Target, a DUF1542 domain-containing protein: MDQAKTTGNTEINNIQPEVVKKSLARQAIDEVAKVKKEKINQMLDATEEEKEAAKQKVDEEVIKAKNNINQATTNDGVNNAKTTGKNTIENIQPEVVKNQKQDKR

Starting design, a 91-residue minibinder: SEDEEFEYYRNAQKMADLIGLLLFEQLAKGKKISEVEAQLNEEQKKAFKFYIKELKEEAGEGEEKIEEIAKNEEFKEDVKELKELIKELKQ

This is the structural model for those sequences.
């Protein structure tokens, strides 16, 4: 007999395949953000305030990337939103103010 | 209950990359969601349950359908891509 229950997922797939793909894409964004924050924390040239501002910017871009992923309507759209979000997050850097004063005593 | 939902939400965010990758890798191998949950420690289980709840609501289907979808070759490729991304990020 036809596997309509199992292959009926293809006909029901309008609500299924994109959901799982979006879940994976959102997880990719979270991992990119986590690693980026770790890299920001390790920067020797930035103050803690500058690091925190950069990490907040990472959080903001995560929200934007996830919204773009959630709004996509095709598998290619999901992939594009993921790639765009990943690149945007990876390019975030603290805005380091040049410190002319080196306190060596 | 609202406090419980907030804690689950926070745990899901904290564990999101681990939970999703683990889930779909295991489902692709034919495991059930319950079998994946059994592999988790107590904190991870809280995040996992929140993740599964959100996934079921988004999909509009039960766990059986999610398990069937995860066996699809397209989703297996998505899992592979996520594993490769994580590997690159850690190098």
């Amino acid at each position: 007999m036809d596997q309509a229950k199992t292959t009926g997922n293809t006909e029901i797939n309008n609500i299924q395949p994109e959901v799982v793909k979006k879940s994976l894409a959102r997880q990719a964004i979270d991992e990119v953000a986590k690693v980026k924050k770790e890299k920001i924390n390790q920067m020797l040239d930035a103050t803690e305030e500058e690091k925190e501002a950069a990490k907040q910017k990472v959080d903001e871009e995560v929200i934007k990337a996830k919204n773009n992923i959630n709004q996509a309507t095709t598998n290619d759209g999901v992939n594009n939103a993921k790639t765009t979000g990943k690149n945007t997050i990876e390019n975030i850097q603290p805005e380091v103010v040049k410190n002319q004063k080196q306190d060596k005593r | 209950s609202e406090d419980e939902e907030f804690e689950y939400y926070r745990n899901a965010q904290k564990m999101a990359d681990l939970i999703g990758l683990l889930l779909f890798e295991q489902l692709a191998k034919g495991k059930k969601i319950s079998e994946v949950e059994a592999q988790l420690n107590e904190e991870q289980k809280k995040a996992f349950k929140f993740y599964i709840k959100e996934l079921k609501e988004e999909a509009g289907e039960g766990e059986e359908k999610i398990e069937e979808i995860a066996k699809n070759e397209e989703f297996k490729e998505d899992v592979k891509e996520l594993k490769e991304l994580i590997k690159e990020l850690k190098q």

The site lay on the target's helices, where a nonpolar strip ran from P17, V19 and V20 through L24 and A28 to V32 and V35. Around it stood the polar Q16, S23 and Q27, the basic K21, R26 and K82, and the acidic D30 and E31. The starting binder laid its fifth helix along this strip, with support from helices 1, 3 and 4. All structures described here were modelled, so every effect on binding is a prediction rather than a measurement.

## K14E and A59L

Predicted affinity for the target improved after K14E and A59L. In binder helix 3, A59 had touched target V19, and the longer leucine reached Q16 as well. The pose shifted, and binder K65 gained a hydrogen bond to target Q16. Binder position 14 had no steady contact in either form, making leucine the likelier contributor, though the substitutions were not separated. Both were carried forward.

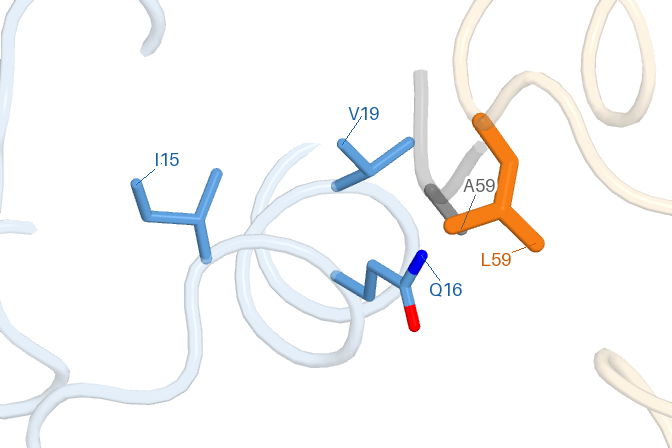
A59L beside target I15, Q16 and V19, with the old side chain in gray, the new in orange and target residues in blue. In every panel, a dashed line is a polar contact in that particular model; the text counts only contacts that most of the models share.

## F75I and D78E

Introduced into the best design so far, F75I and D78E produced a large gain in predicted binding. In binder helix 5, F75 had rested on target V20 and L24, whereas isoleucine fitted against P17, V20 and K21. Binder E78 kept aspartate's salt bridge to target K21 and, one methylene longer, also reached K82 and L24. Binder E74 paired with target K21 too. Better fit and added charge pairing may both have helped, and both substitutions were kept.

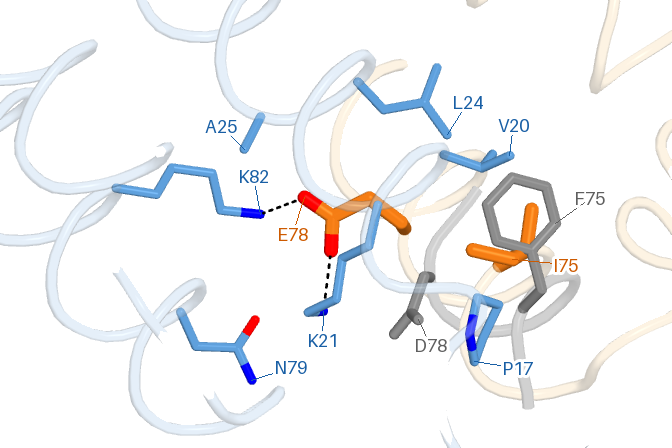
F75I and D78E among target P17, V20, K21, L24 and K82.

## L22V and E78D

Under L22V and E78D, computed affinity hardly moved. Binder position 22, in helix 1, made no steady contact before or after. Aspartate at 78 gave up the packing and the bridge to target K82 but retained the bridge to K21. The longer reach therefore seemed dispensable here, unless valine compensated. Neither substitution was adopted.

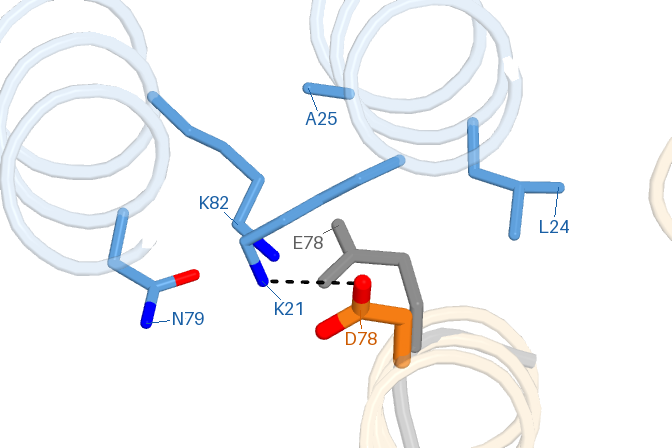
E78D near target K21, L24 and K82.

## L21A and L59F

Modelled affinity was greatly reduced after L21A and L59F. Binder L21, in helix 1, had made a backbone hydrogen bond to target Q27, while alanine only grazed L24 and Q27. Binder F59 touched target Q16 as well as V19, so the mutant fared badly despite broader contact there. Lost leucine bulk or an awkward ring could have been responsible, and both substitutions were dropped.

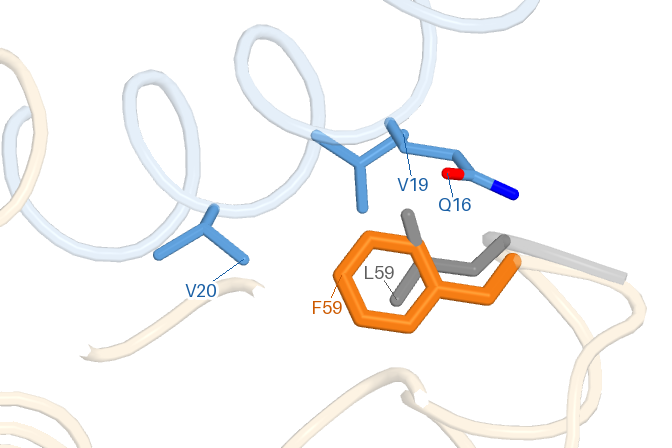
L59F beside target Q16, V19 and V20.

## F24E and I75F

Together, F24E and I75F produced a large loss in predicted binding. The mutant could not be placed reliably on the target and was discarded. Binder F24 and I75 had both covered target V20. A carboxylate is costly to bury on such a nonpolar surface, and the ring at 75 reversed part of an earlier favorable pair, so either could have hurt.

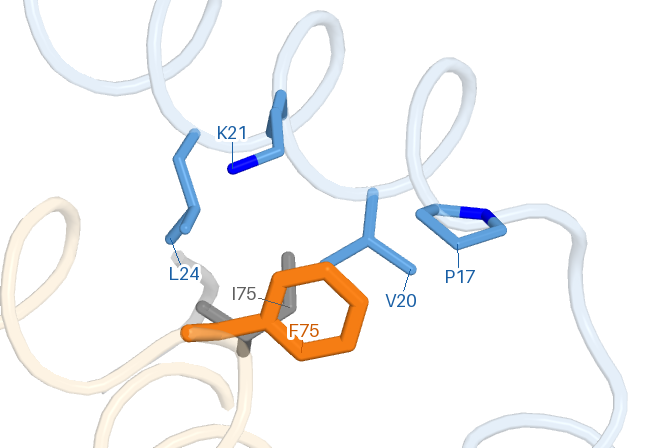
I75F with target P17, V20, K21 and L24.

## L59Y and E81A

Under L59Y and E81A, expected affinity moved sharply downward. Binder L59 had touched target V19; in a shifted pose, tyrosine also met Q16 and V20 and hydrogen-bonded to the Q16 backbone. In binder helix 5, alanine removed E81's salt bridge to target K82. The new contacts apparently did not offset the lost bridge or the shift, and the pair was set aside.

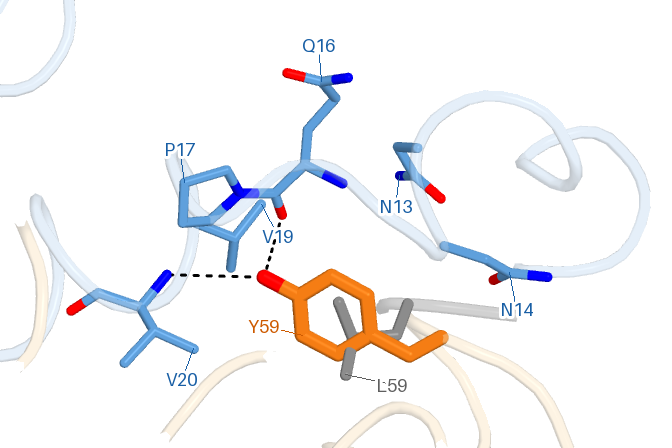
L59Y near target Q16, V19 and V20, with the old binder laid onto the new pose.

## Y51L and E74F

Predicted affinity was much lower after Y51L and E74F. Binder Y51, in helix 3, had hydrogen-bonded to target S23, and binder E74 had bridged to target K21 while touching N75. Neither new side chain could supply those polar bonds, a plausible cause, although the mutant yielded no dependable pose to inspect. It was not kept.

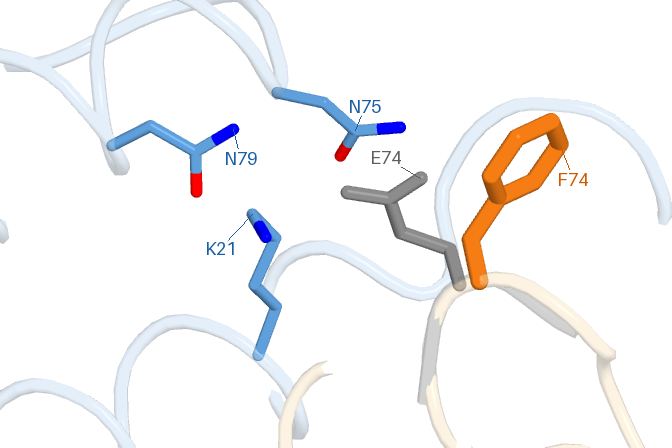
E74F near target K21, N75 and N79, with the mutant laid onto the earlier design's pose.

## E78Q

Introduced alone, E78Q produced a loss in computed binding. Glutamine, similar in size to glutamate but neutral, still lay against target K21 but lost the salt bridges to K21 and K82 and the contact with L24. Since aspartate had been tolerated, charge appeared to matter more than length at this position. Binder E78 stayed.

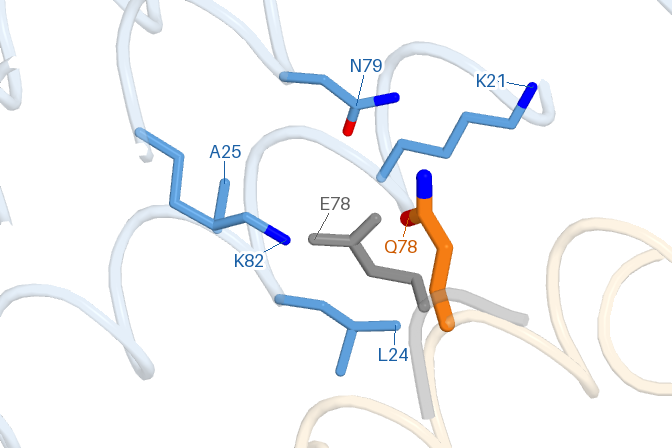
E78Q facing target K21, L24 and K82.

## L89M

Under L89M, modelled affinity moved downward. Near the end of binder helix 5, both side chains met target E31, V32 and V35, so the contacts did not explain the loss. Leucine, which was retained, may have fitted this patch better than the more flexible methionine.

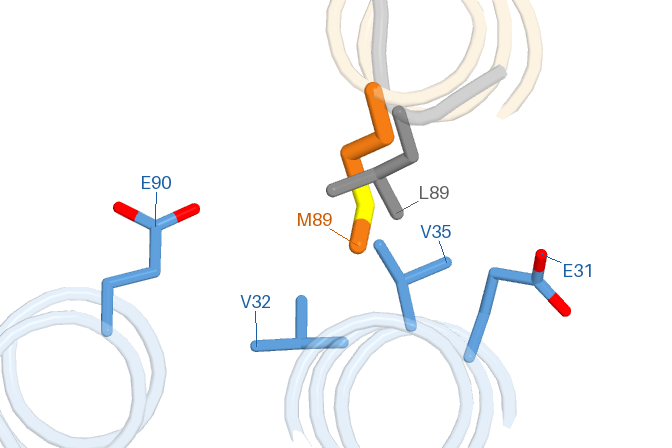
L89M beside target E31, V32 and V35.

## G20I and E58L

Expected affinity was reduced after G20I and E58L. In binder helix 1, the backbone hydrogen bonds from G20 and L21 to target Q27 disappeared, and isoleucine only brushed target S23, L24 and Q27. Binder position 58 lost its charge but still touched target V19. Added bulk may have held helix 1 away from the target, though the pair did not isolate this. Neither was carried forward.

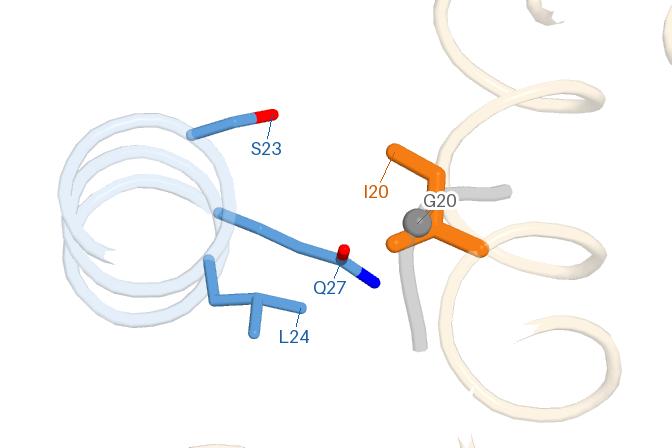
G20I opposite target S23, L24 and Q27.

## E81L and L89T

In the best design so far, E81L and L89T produced a large loss in predicted binding. Leucine at binder position 81 broke the salt bridge to target K82 and found no steady partner. The smaller, more polar threonine at 89 kept target V35 but lost E31 and V32. Either loss could have mattered, and the mutant was dropped.

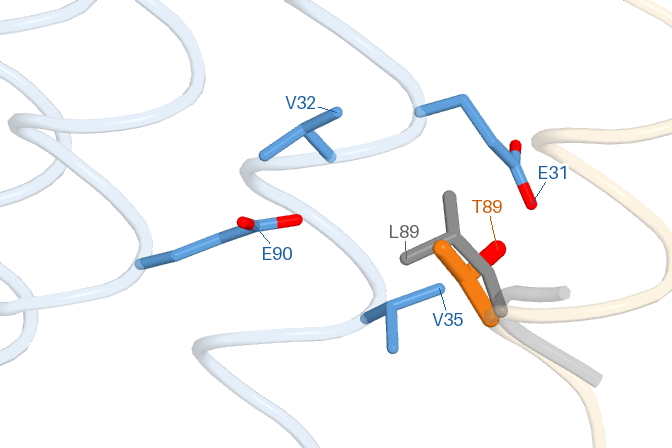
L89T with target E31, V32 and V35.

## I19V

Under I19V, computed affinity stayed about level. Both side chains, in binder helix 1, only skimmed target Q27, which suggested that the removed methyl group did little at the interface. Isoleucine remained.

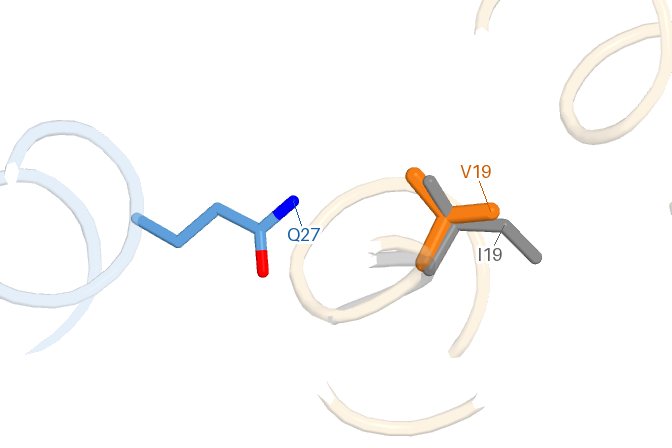
I19V next to target Q27.

## I69L and I75M

Modelled affinity fell steeply after I69L and I75M. In binder helix 4, position 69 moved from target V20 to Q16 and P17. Binder M75 kept target P17 and V20 but lost K21, as did binder E74. New contacts elsewhere, including a salt bridge from binder K90 to target E31, did not compensate. Isoleucine's branching near the backbone may have suited this patch, and both isoleucines stayed.

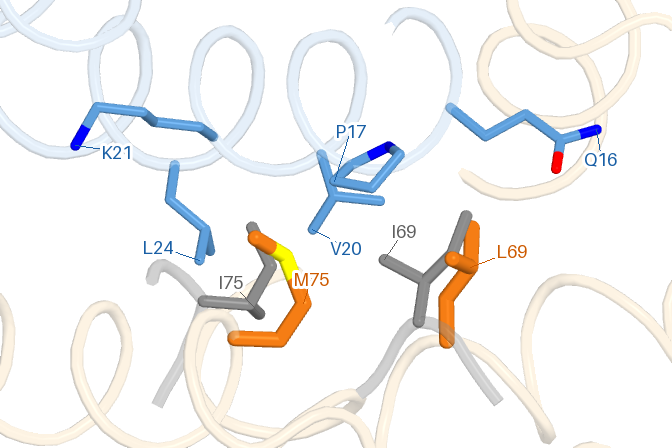
I69L and I75M around target Q16, P17, V20 and K21.

## L82G

On its own, L82G produced a gain in predicted binding. Binder L82, in helix 5, had rested on target A28, whereas glycine made no steady contact. Binder D17 came against target D30 and E31 despite their like charges, and binder L21 lost its backbone hydrogen bond to target Q27. These changes did not readily explain the gain, and glycine usually destabilizes helices. Removing bulk may have let the binder settle more comfortably. The substitution was carried forward.

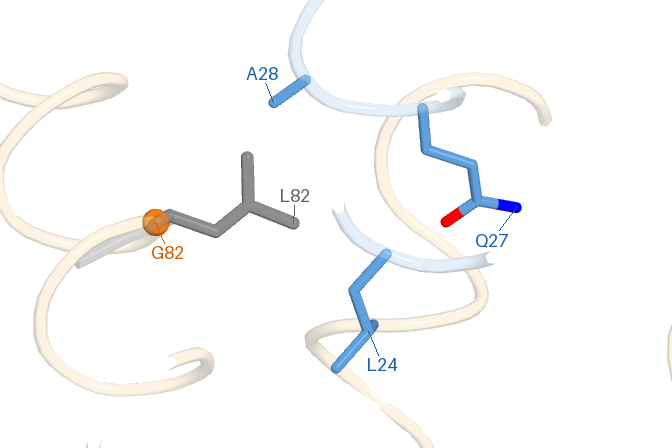
L82G across from target L24, Q27 and A28.

## E78D and L85H

Under E78D and L85H, expected affinity dropped steeply, and no trustworthy pose emerged. Binder E78 had bridged target K21 and K82, while binder L85 had nestled against target A28, V32 and K86. Because E78D had been tolerated earlier, a polar histidine in this largely nonpolar spot was the stronger suspect, although the background now included G82. The pair was rejected.

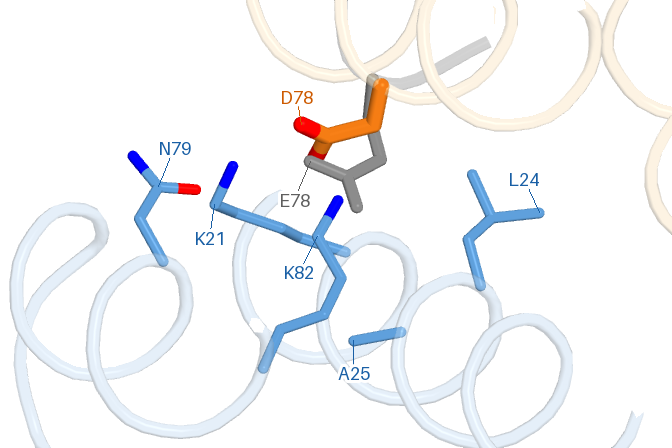
E78D near target K21, L24 and K82, with the mutant laid onto the earlier design's pose.

## N72S

Predicted affinity was greatly reduced after N72S. Binder N72, in the loop before helix 5, had leaned on target P17, and the serine mutant gave no reliable pose. That contact alone hardly explained so large an effect; asparagine may also have shaped the loop. It was retained.

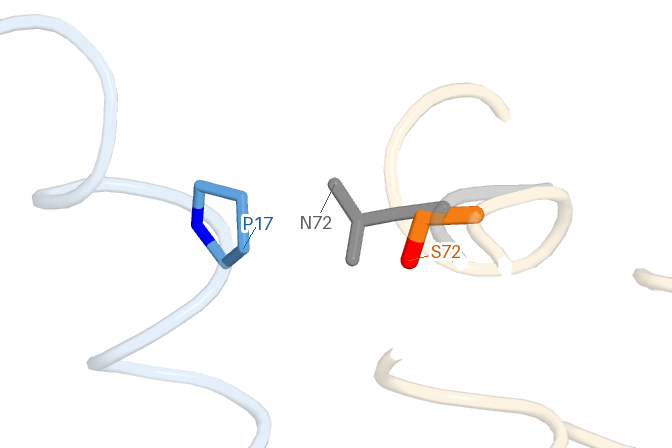
N72S beside target P17, with the mutant laid onto the earlier design's pose.

## The final design

The best design overall carried K14E, A59L, F75I, D78E and L82G, and was predicted to bind far better than the start, with a confidently modelled interface.

Final sequence: SEDEEFEYYRNAQEMADLIGLLLFEQLAKGKKISEVEAQLNEEQKKAFKFYIKELKEELGEGEEKIEEIAKNEEIKEEVKEGKELIKELKQ

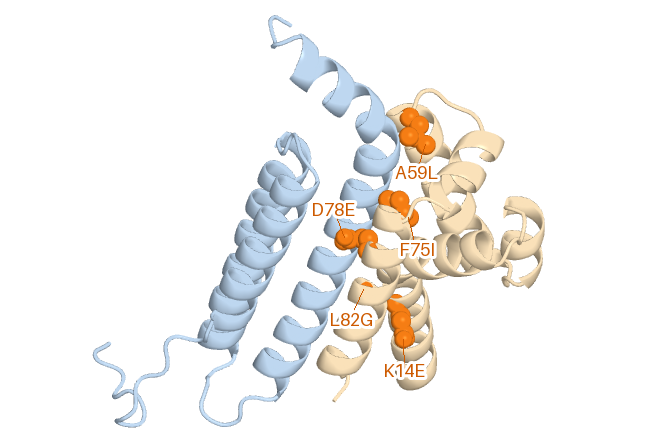
The final complex, with the target in pale blue, the binder in pale orange and side chains that differ from the start as orange spheres.

The predictions favored nonpolar side chains of particular shapes along the target's strip: binder F24, L59, I69 and I75 around target P17, V19 and V20, and binder L85 and L89 over target A28, V32 and V35. They also favored acids at binder positions 74, 78 and 81, facing target K21 and K82, with the clearest evidence at 78. Binder Y51 supplied a hydrogen bond to target S23, asparagine was preferred to serine at binder position 72, and glycine suited binder position 82 and probably 20.

Taken singly, neutralizing binder E78, shortening N72 and putting methionine at 89 each lowered predicted binding. Aromatic rings at binder positions 59 or 75, polar residues at 24, 85 or 89, and nonpolar ones at 51, 74 or 81 also looked best avoided, though that evidence came only from paired substitutions.